The target is a DUF4286 domain-containing protein from the Microgenomates group, and the sequence shown may be just one domain of it. The site lies on its helices, where aromatic and aliphatic side chains sit among lysines and glutamates.

Target sequence: MKVLQWSMTIPNNKEQAFIKWFDEFAGPTLEGFGAKKHELHKVEDKQIIGRQTLEKNRFIERVYFEDSFNLPDYFTNVKNNSEAHKLSQSYEEIFGATDIELRILVSP

The binder is a nanobody, which starts as: EVQLVESGGGLVQPGGSLRLSCAASGFDIFYAVQSWVRQAPGKGLEWIGRIISRINIDYNPSLKSLVTISRDNSKNTLYLQMNSLRAEDTATYYCATRLYDDDDPDDYYWGQGTTVTVSS

Predicted starting complex, target first:
Amino acid sequence: MKVLQWSMTIPNNKEQAFIKWFDEFAGPTLEGFGAKKHELHKVEDKQIIGRQTLEKNRFIERVYFEDSFNLPDYFTNVKNNSEAHKLSQSYEEIFGATDIELRILVSP
Amino acid sequence: EVQLVESGGGLVQPGGSLRLSCAASGFDIFYAVQSWVRQAPGKGLEWIGRIISRINIDYNPSLKSLVTISRDNSKNTLYLQMNSLRAEDTATYYCATRLYDDDDPDDYYWGQGTTVTVSS
Repeated sequence: MKVLQWSMTIPNNKEQAFIKWFDEFAGPTLEGFGAKKHELHKVEDKQIIGRQTLEKNRFIERVYFEDSFNLPDYFTNVKNNSEAHKLSQSYEEIFGATDIELRILVSP
Repeated sequence: EVQLVESGGGLVQPGGSLRLSCAASGFDIFYAVQSWVRQAPGKGLEWIGRIISRINIDYNPSLKSLVTISRDNSKNTLYLQMNSLRAEDTATYYCATRLYDDDDPDDYYWGQGTTVTVSS
């Protein structure tokens, strides 16, 4: 599996709406672009091991693709699709997301 | 201010078809979940369906073969296509909208309704 992992901070007052939107709109739309599954996780504020952080309301989104999937084509298609572009803007524009990071995870 | 205005109702013969519209203002329907609900005279509310996105539309199973929900984001308008109408489809039809960027995600906005009468 190839995994796109976004992480982001969501304001407290937007959290419930963000989770509902992701489940109802964003996740299903991403699967319509070829993902096999999607996940949304809230990070516990308490650090179990490692340096303590003041960061709160952190979320991790994971979108899973088959190993044969062409991610460069995916990124190109998303860039050229107005619905996908508007979906990507929603994180910041509607839900106030900050500190957005993207990593690609692959099987070792 | 959020406003929803239904239109397209009227008198139609049994077996006929009709398309209802719900024009939205004060928000972008892209960021909303929109529903059609109807109320026959003397009856309770009956949920018809909702549209979340172009690819995510849910219908009342008992009505699924008779109705199609769509929207045109460029016109900020929700539609309900109804086919093979029967006398029992006589009702006031409402659009209801839930906004994702509302502080209370369970708040719904309602239009005034449009009346469909199916009669010979």

All structures and binding effects described here are computed, and none comes from an experiment. Numbering is sequential along each chain, with no antibody scheme applied.

In the starting design, which is the first running best, binder F30, I52 and S53 gather around target F25, while binder Y100 rests against target W21 and F95. Binder D28, R54, R98 and D106 form salt bridges with target K86, E83, E24 and K20, respectively. Every mutation below is in the binder.

What happens when V33L in CDR1 is paired with I52L in CDR2? Predicted binding is weaker. V33 originally grazes target E24, and I52 lies against E24 and F25, but the variant cannot be placed reliably on the target. Both positions remain hydrophobic, which suggests a problem of shape, though neither mutation can be singled out.

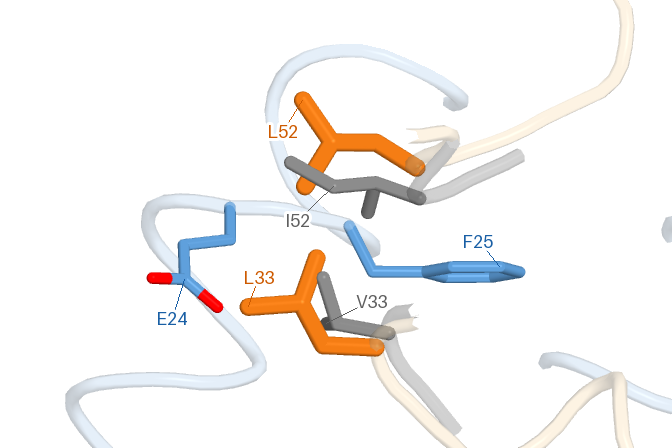
I52L and V33L are laid onto the earlier design's pose, with old side chains gray, new ones orange, and target E24 and F25 blue. Each close-up shows one of several predicted models, with close polar atoms joined by dashes; the text follows the consensus of the predictions, so the two can differ.

How does Y31W in CDR1 fare together with I52T? Predicted affinity falls sharply. Y31 had touched target K86 and I94, and I52 target E24 and F25; now no dependable binding arrangement emerges. Either the bulkier ring or the smaller, more polar threonine could be responsible.

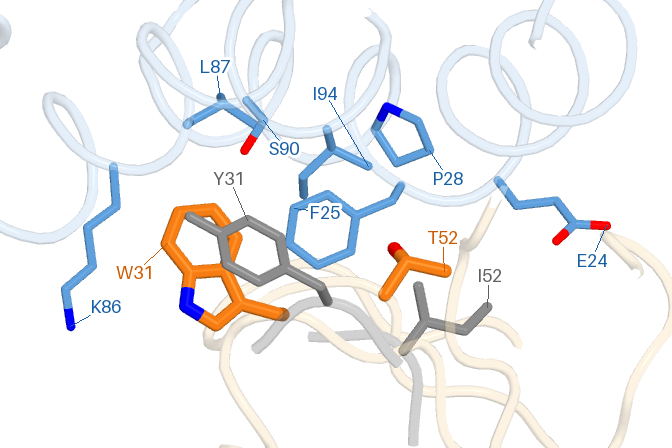
Y31W and I52T appear with target residues including E24, F25, K86 and I94.

What follows from F30W in CDR1 plus D101E in CDR3? Predicted affinity is about the same. Tryptophan keeps phenylalanine's contacts with target F25, E83 and K86 but loses L87. D101 had rested on target I94, whereas E101 only brushes I94 and K14. Binder P105 gains contact with target K20, perhaps offsetting these losses. Neither mutation is kept.

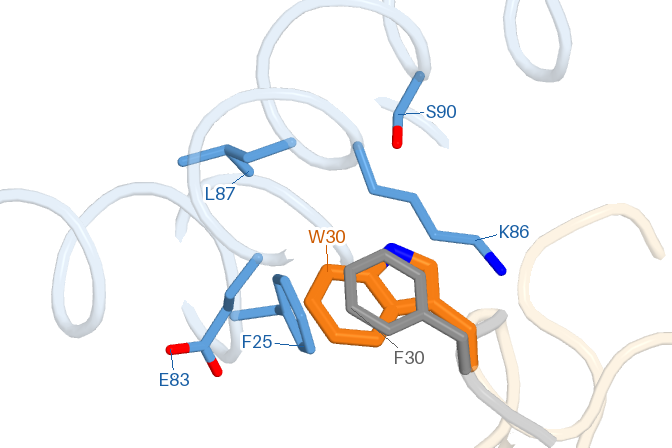
F30W is shown among target F25, E83, K86, L87 and S90.

And F30W by itself? Predicted binding is again essentially unchanged, so the starting design stays. W30 holds target F25 and K86 while giving up E83 and L87, and binder Y31 picks up target S90. The position seems to tolerate a larger aromatic ring.

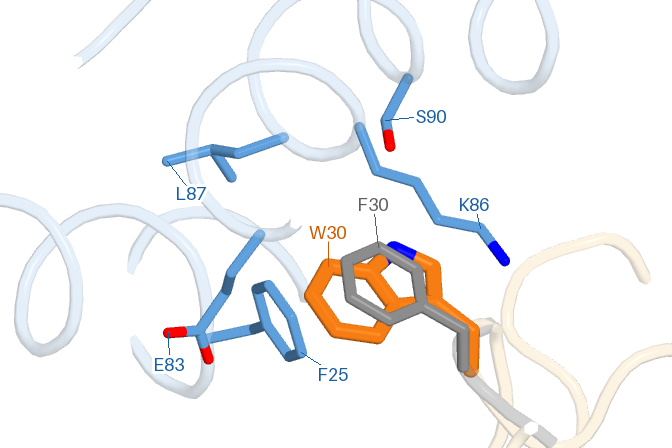
The single mutation F30W is drawn with target F25, E83, K86, L87 and S90.

What does I52T do alone? Predicted binding is far weaker, with no trustworthy pose. Threonine is branched like isoleucine but is shorter and carries a hydroxyl, so it probably makes a poorer partner for the ring of target F25. This mutation could by itself account for the result with Y31W.

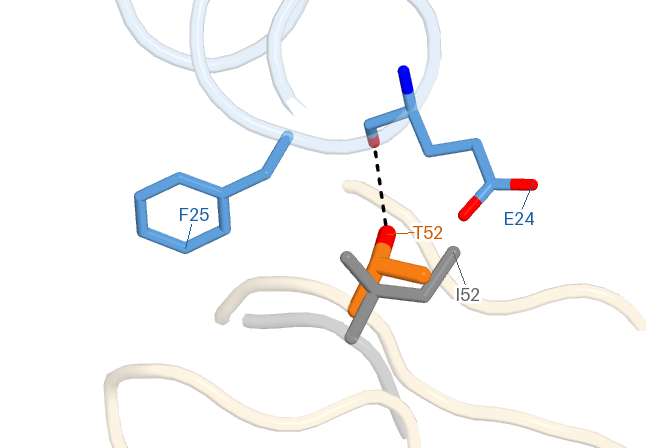
I52T sits beside target E24 and F25.

How does F30W perform alongside D107K in CDR3? This variant outperforms the starting design in silico and becomes the running best. W30 contacts target F25, K86 and L87, though no longer E83, and binder Y31 gains a hydrogen bond to target S90. Since F30W alone is neutral, D107K appears to contribute, independently or in combination. Neither residue at 107 touches the target steadily, so the contacts do not explain how.

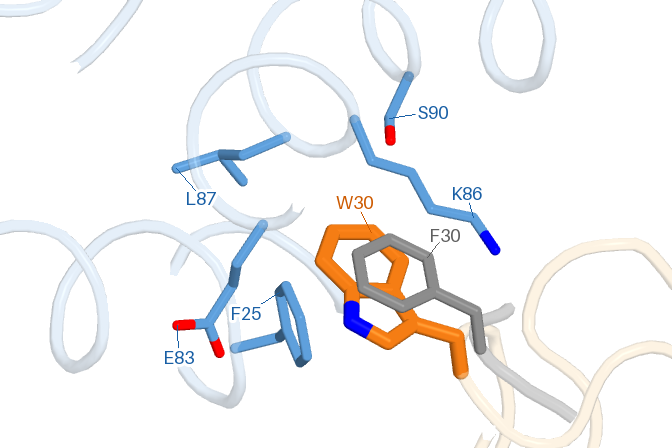
F30W is seen near target F25, E83, K86, L87 and S90.

What if the reversal W30F is combined with I52T? Predicted affinity is much lower. W30 had met target F25, K86 and L87, and I52 target E24 and F25, but this variant finds no convincing placement. Given its effect alone, I52T is the likelier cause.

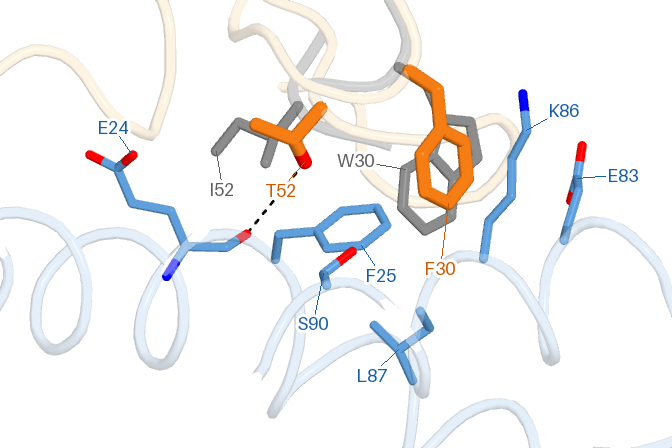
W30F and I52T are shown with target residues including E24, F25, K86 and L87.

What comes of N56H in CDR2 with Y100R in CDR3? Predicted affinity decreases greatly, and the pose becomes uncertain. Beforehand, N56 hydrogen-bonds to the backbone of target E24, while Y100 bonds to E24 and lies against W21 and F95. Both sets of interactions are at stake, so this variant cannot separate their roles.

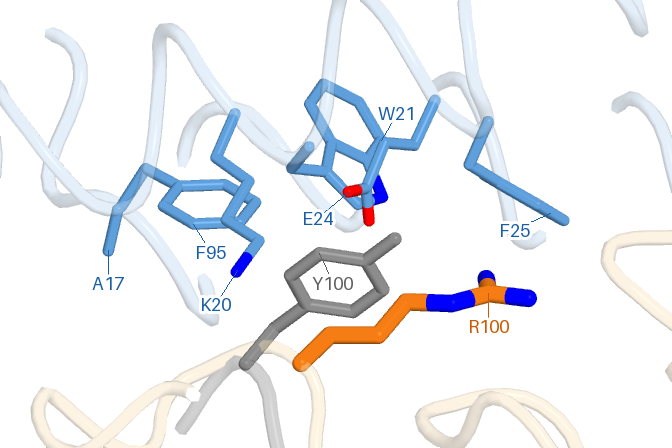
Y100R is drawn with target residues including K20, W21, E24 and F95.

How does the running best respond to D101E alone? Predicted binding is weaker. In this design D101 forms a salt bridge with target K14 and touches I94, whereas E101 makes a backbone hydrogen bond with K14. Binder Y31 also loses its bond to target S90, and binder D106 its salt bridge with target K20. The charge is conserved, so the extra length may be unsettling the loop.

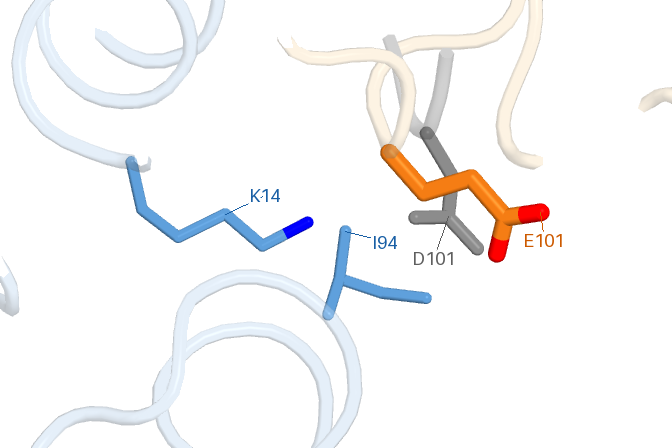
D101E appears next to target K14 and I94.

What is the effect of R54N in CDR2? Predicted affinity holds roughly level, and the mutation is not kept. The salt bridge with target E83 dwindles to a glancing contact, while binder Y31 settles against target S90. That charge pair seems dispensable here, as can happen when water competes for both partners.

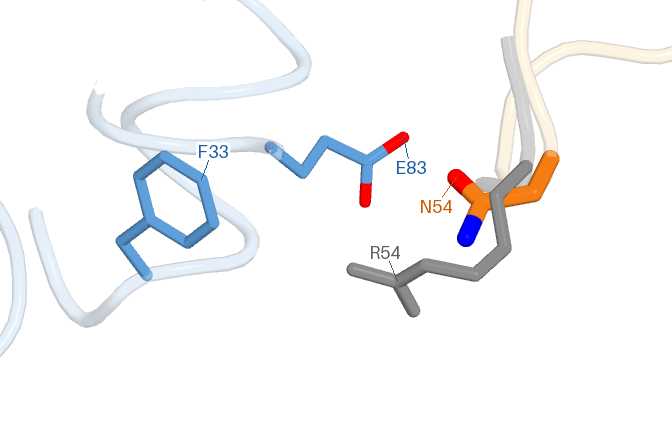
R54N is shown with target F33 and E83.

What about W30D? The variant underperforms badly in silico and has no reliable pose. A small carboxylate replaces the broad ring that covered target F25, K86 and L87. Despite the nearby lysine, this patch apparently needs nonpolar surface more than an opposite charge.

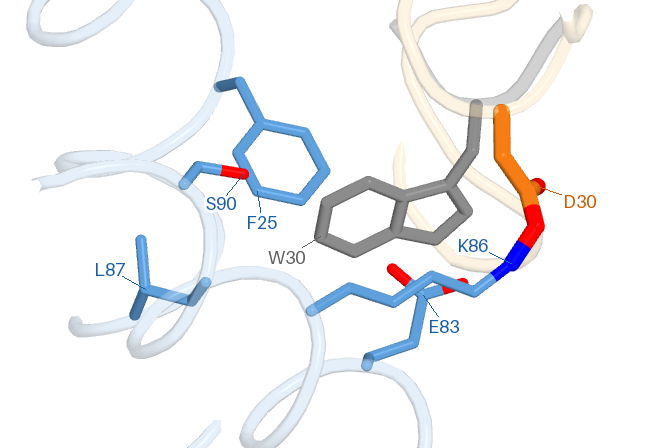
W30D is pictured among target F25, E83, K86, L87 and S90.

How does R98K in CDR3 turn out? Predicted affinity falls steeply, and the binder can no longer be positioned with confidence. R98 had formed a salt bridge with target E24 while lying against the like-charged K20. Lysine keeps the charge, so arginine's reach and its flat group of hydrogen-bond donors are probably what matter.

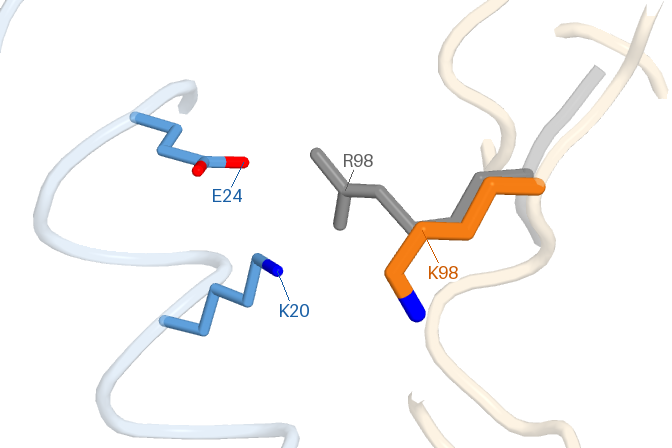
R98K lies near target K20 and E24.

What does Y100R do without N56H? Predicted binding is much weaker, again without a credible pose, so this mutation suffices for a large loss. Tyrosine offers a ring to target W21 and F95 and a hydrogen bond to E24. Arginine could in principle pair with E24, but presumably fits the aromatic surroundings poorly.

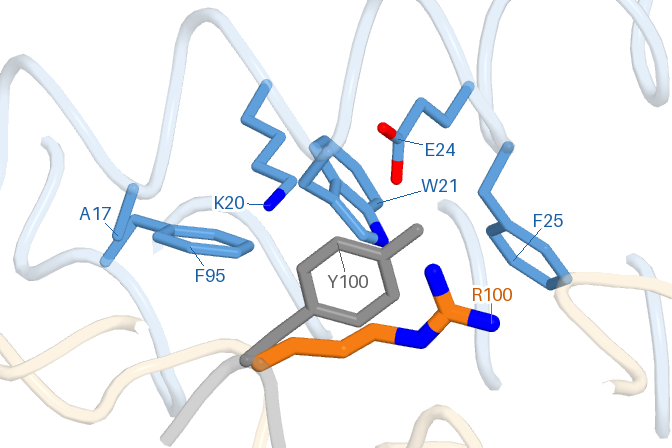
The single mutation Y100R is shown with target A17, K20, W21, E24, F25 and F95.

What happens with L99S in CDR3? Predicted affinity rises substantially, making this the running best. Neither leucine nor serine has a steady target contact. Elsewhere, binder Y100 gains packing against target E24 and binder Y31 against S90, while binder R98 stops leaning on target K20. A small polar residue may let the loop seat its neighbours better, although the contacts alone do not establish this.

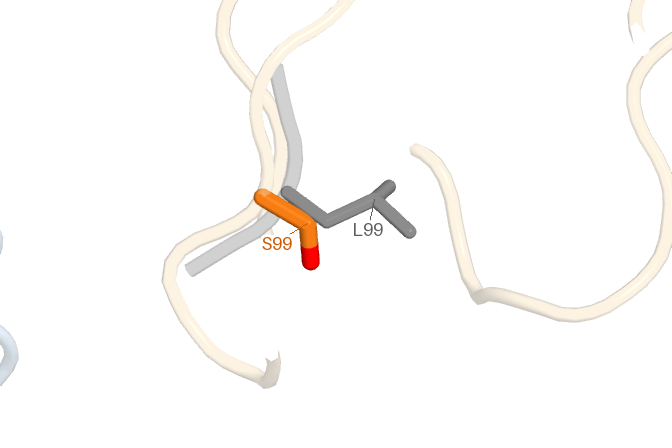
L99S is shown with no target residue close enough to draw.

What does D101E do with S99 in place? Predicted affinity increases, and the variant becomes the running best. Here D101 only touches target I94, with no K14 salt bridge to surrender. E101 makes a backbone hydrogen bond with target K14, and binder D103 gains a hydrogen bond to target N13. The contrast with the earlier loss suggests that L99S changes what the loop can accommodate.

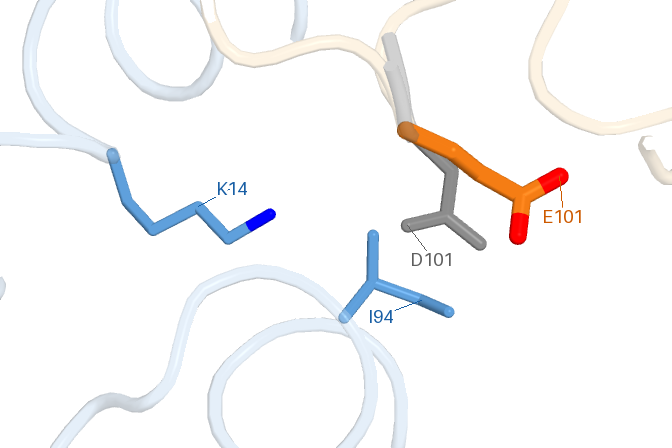
D101E is drawn beside target K14 and I94.

How do S53V and R54N fare together in CDR2? Predicted binding is far weaker. Position 53 still touches target F25, but N54 loses hold of E83. New contacts from binder W30 to target E83 and binder I55 to target F25 do not compensate. R54N was neutral earlier, which casts suspicion on valine's bulk, but the background differs and S53V is never tested alone.

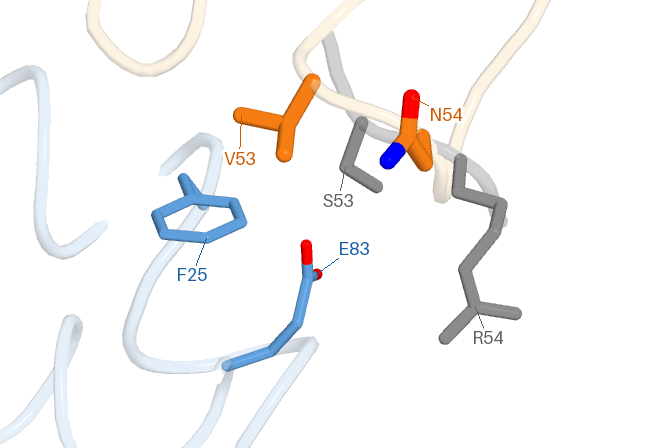
S53V and R54N appear with target F25 and E83.

What results from W30M? Predicted affinity is far lower. Methionine retains target K86 but loses F25 and L87. Binder Y31 also parts from target S90, and binder Y100 from K20, although binder N56 regains its bond to the target's E24 backbone. A flexible hydrophobic chain seems unable to stand in for an aromatic ring.

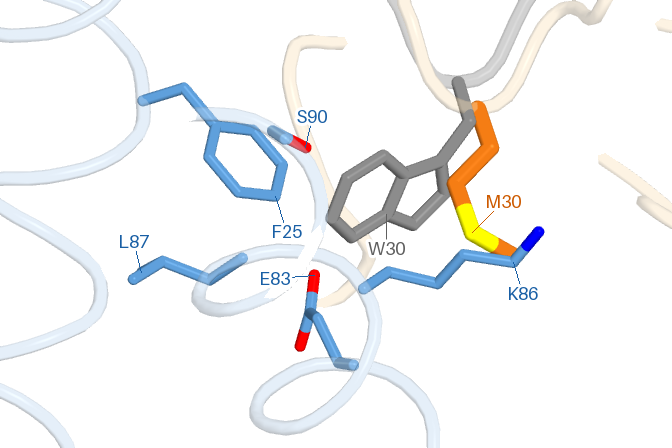
W30M is shown amid target F25, E83, K86, L87 and S90.

The best design overall carries F30W, L99S, D101E and D107K. Its interface is modelled with confidence, and its predicted binding is far stronger than that of the starting design.

Final sequence: EVQLVESGGGLVQPGGSLRLSCAASGFDIWYAVQSWVRQAPGKGLEWIGRIISRINIDYNPSLKSLVTISRDNSKNTLYLQMNSLRAEDTATYYCATRSYEDDDPDKYYWGQGTTVTVSS

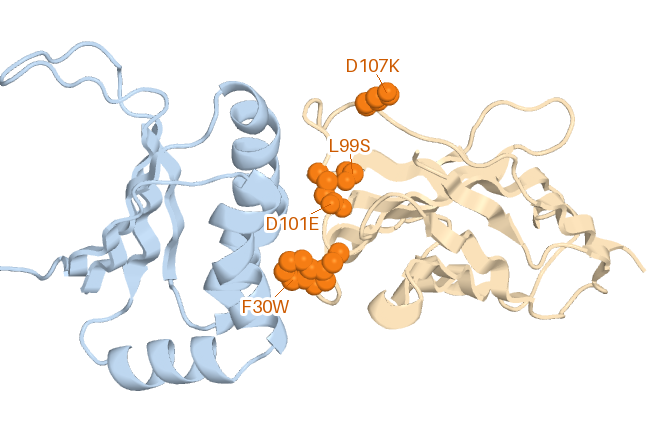
The whole final complex shows the target in pale blue, the binder in pale orange, and side chains that differ from the start as orange spheres.

Against this target, the predictions favor a binder that covers the nonpolar patches and meets the charges around them. Target F25, K86 and L87 call for an aromatic ring at binder position 30, with isoleucine at 52 also against F25. Tyrosine at binder position 100 suits target W21 and F95, and it shares target E24 with an arginine at binder position 98. Around this core, binder Y31 bonds to target S90, and binder D28, D103 and D106 pair with target K86, K14 and K20, though these acidic residues are never varied.

The predictions also favor serine at 99, glutamate at 101 once that serine is present, and lysine at 107 alongside W30, so CDR3 residues without direct contacts deserve attention. They argue against aspartate or methionine at 30, threonine at 52, lysine at 98, arginine at 100, and the pairing of V53 with N54. At the core of this modelled interface, preserving charge or hydrophobicity is not enough unless the shape also fits.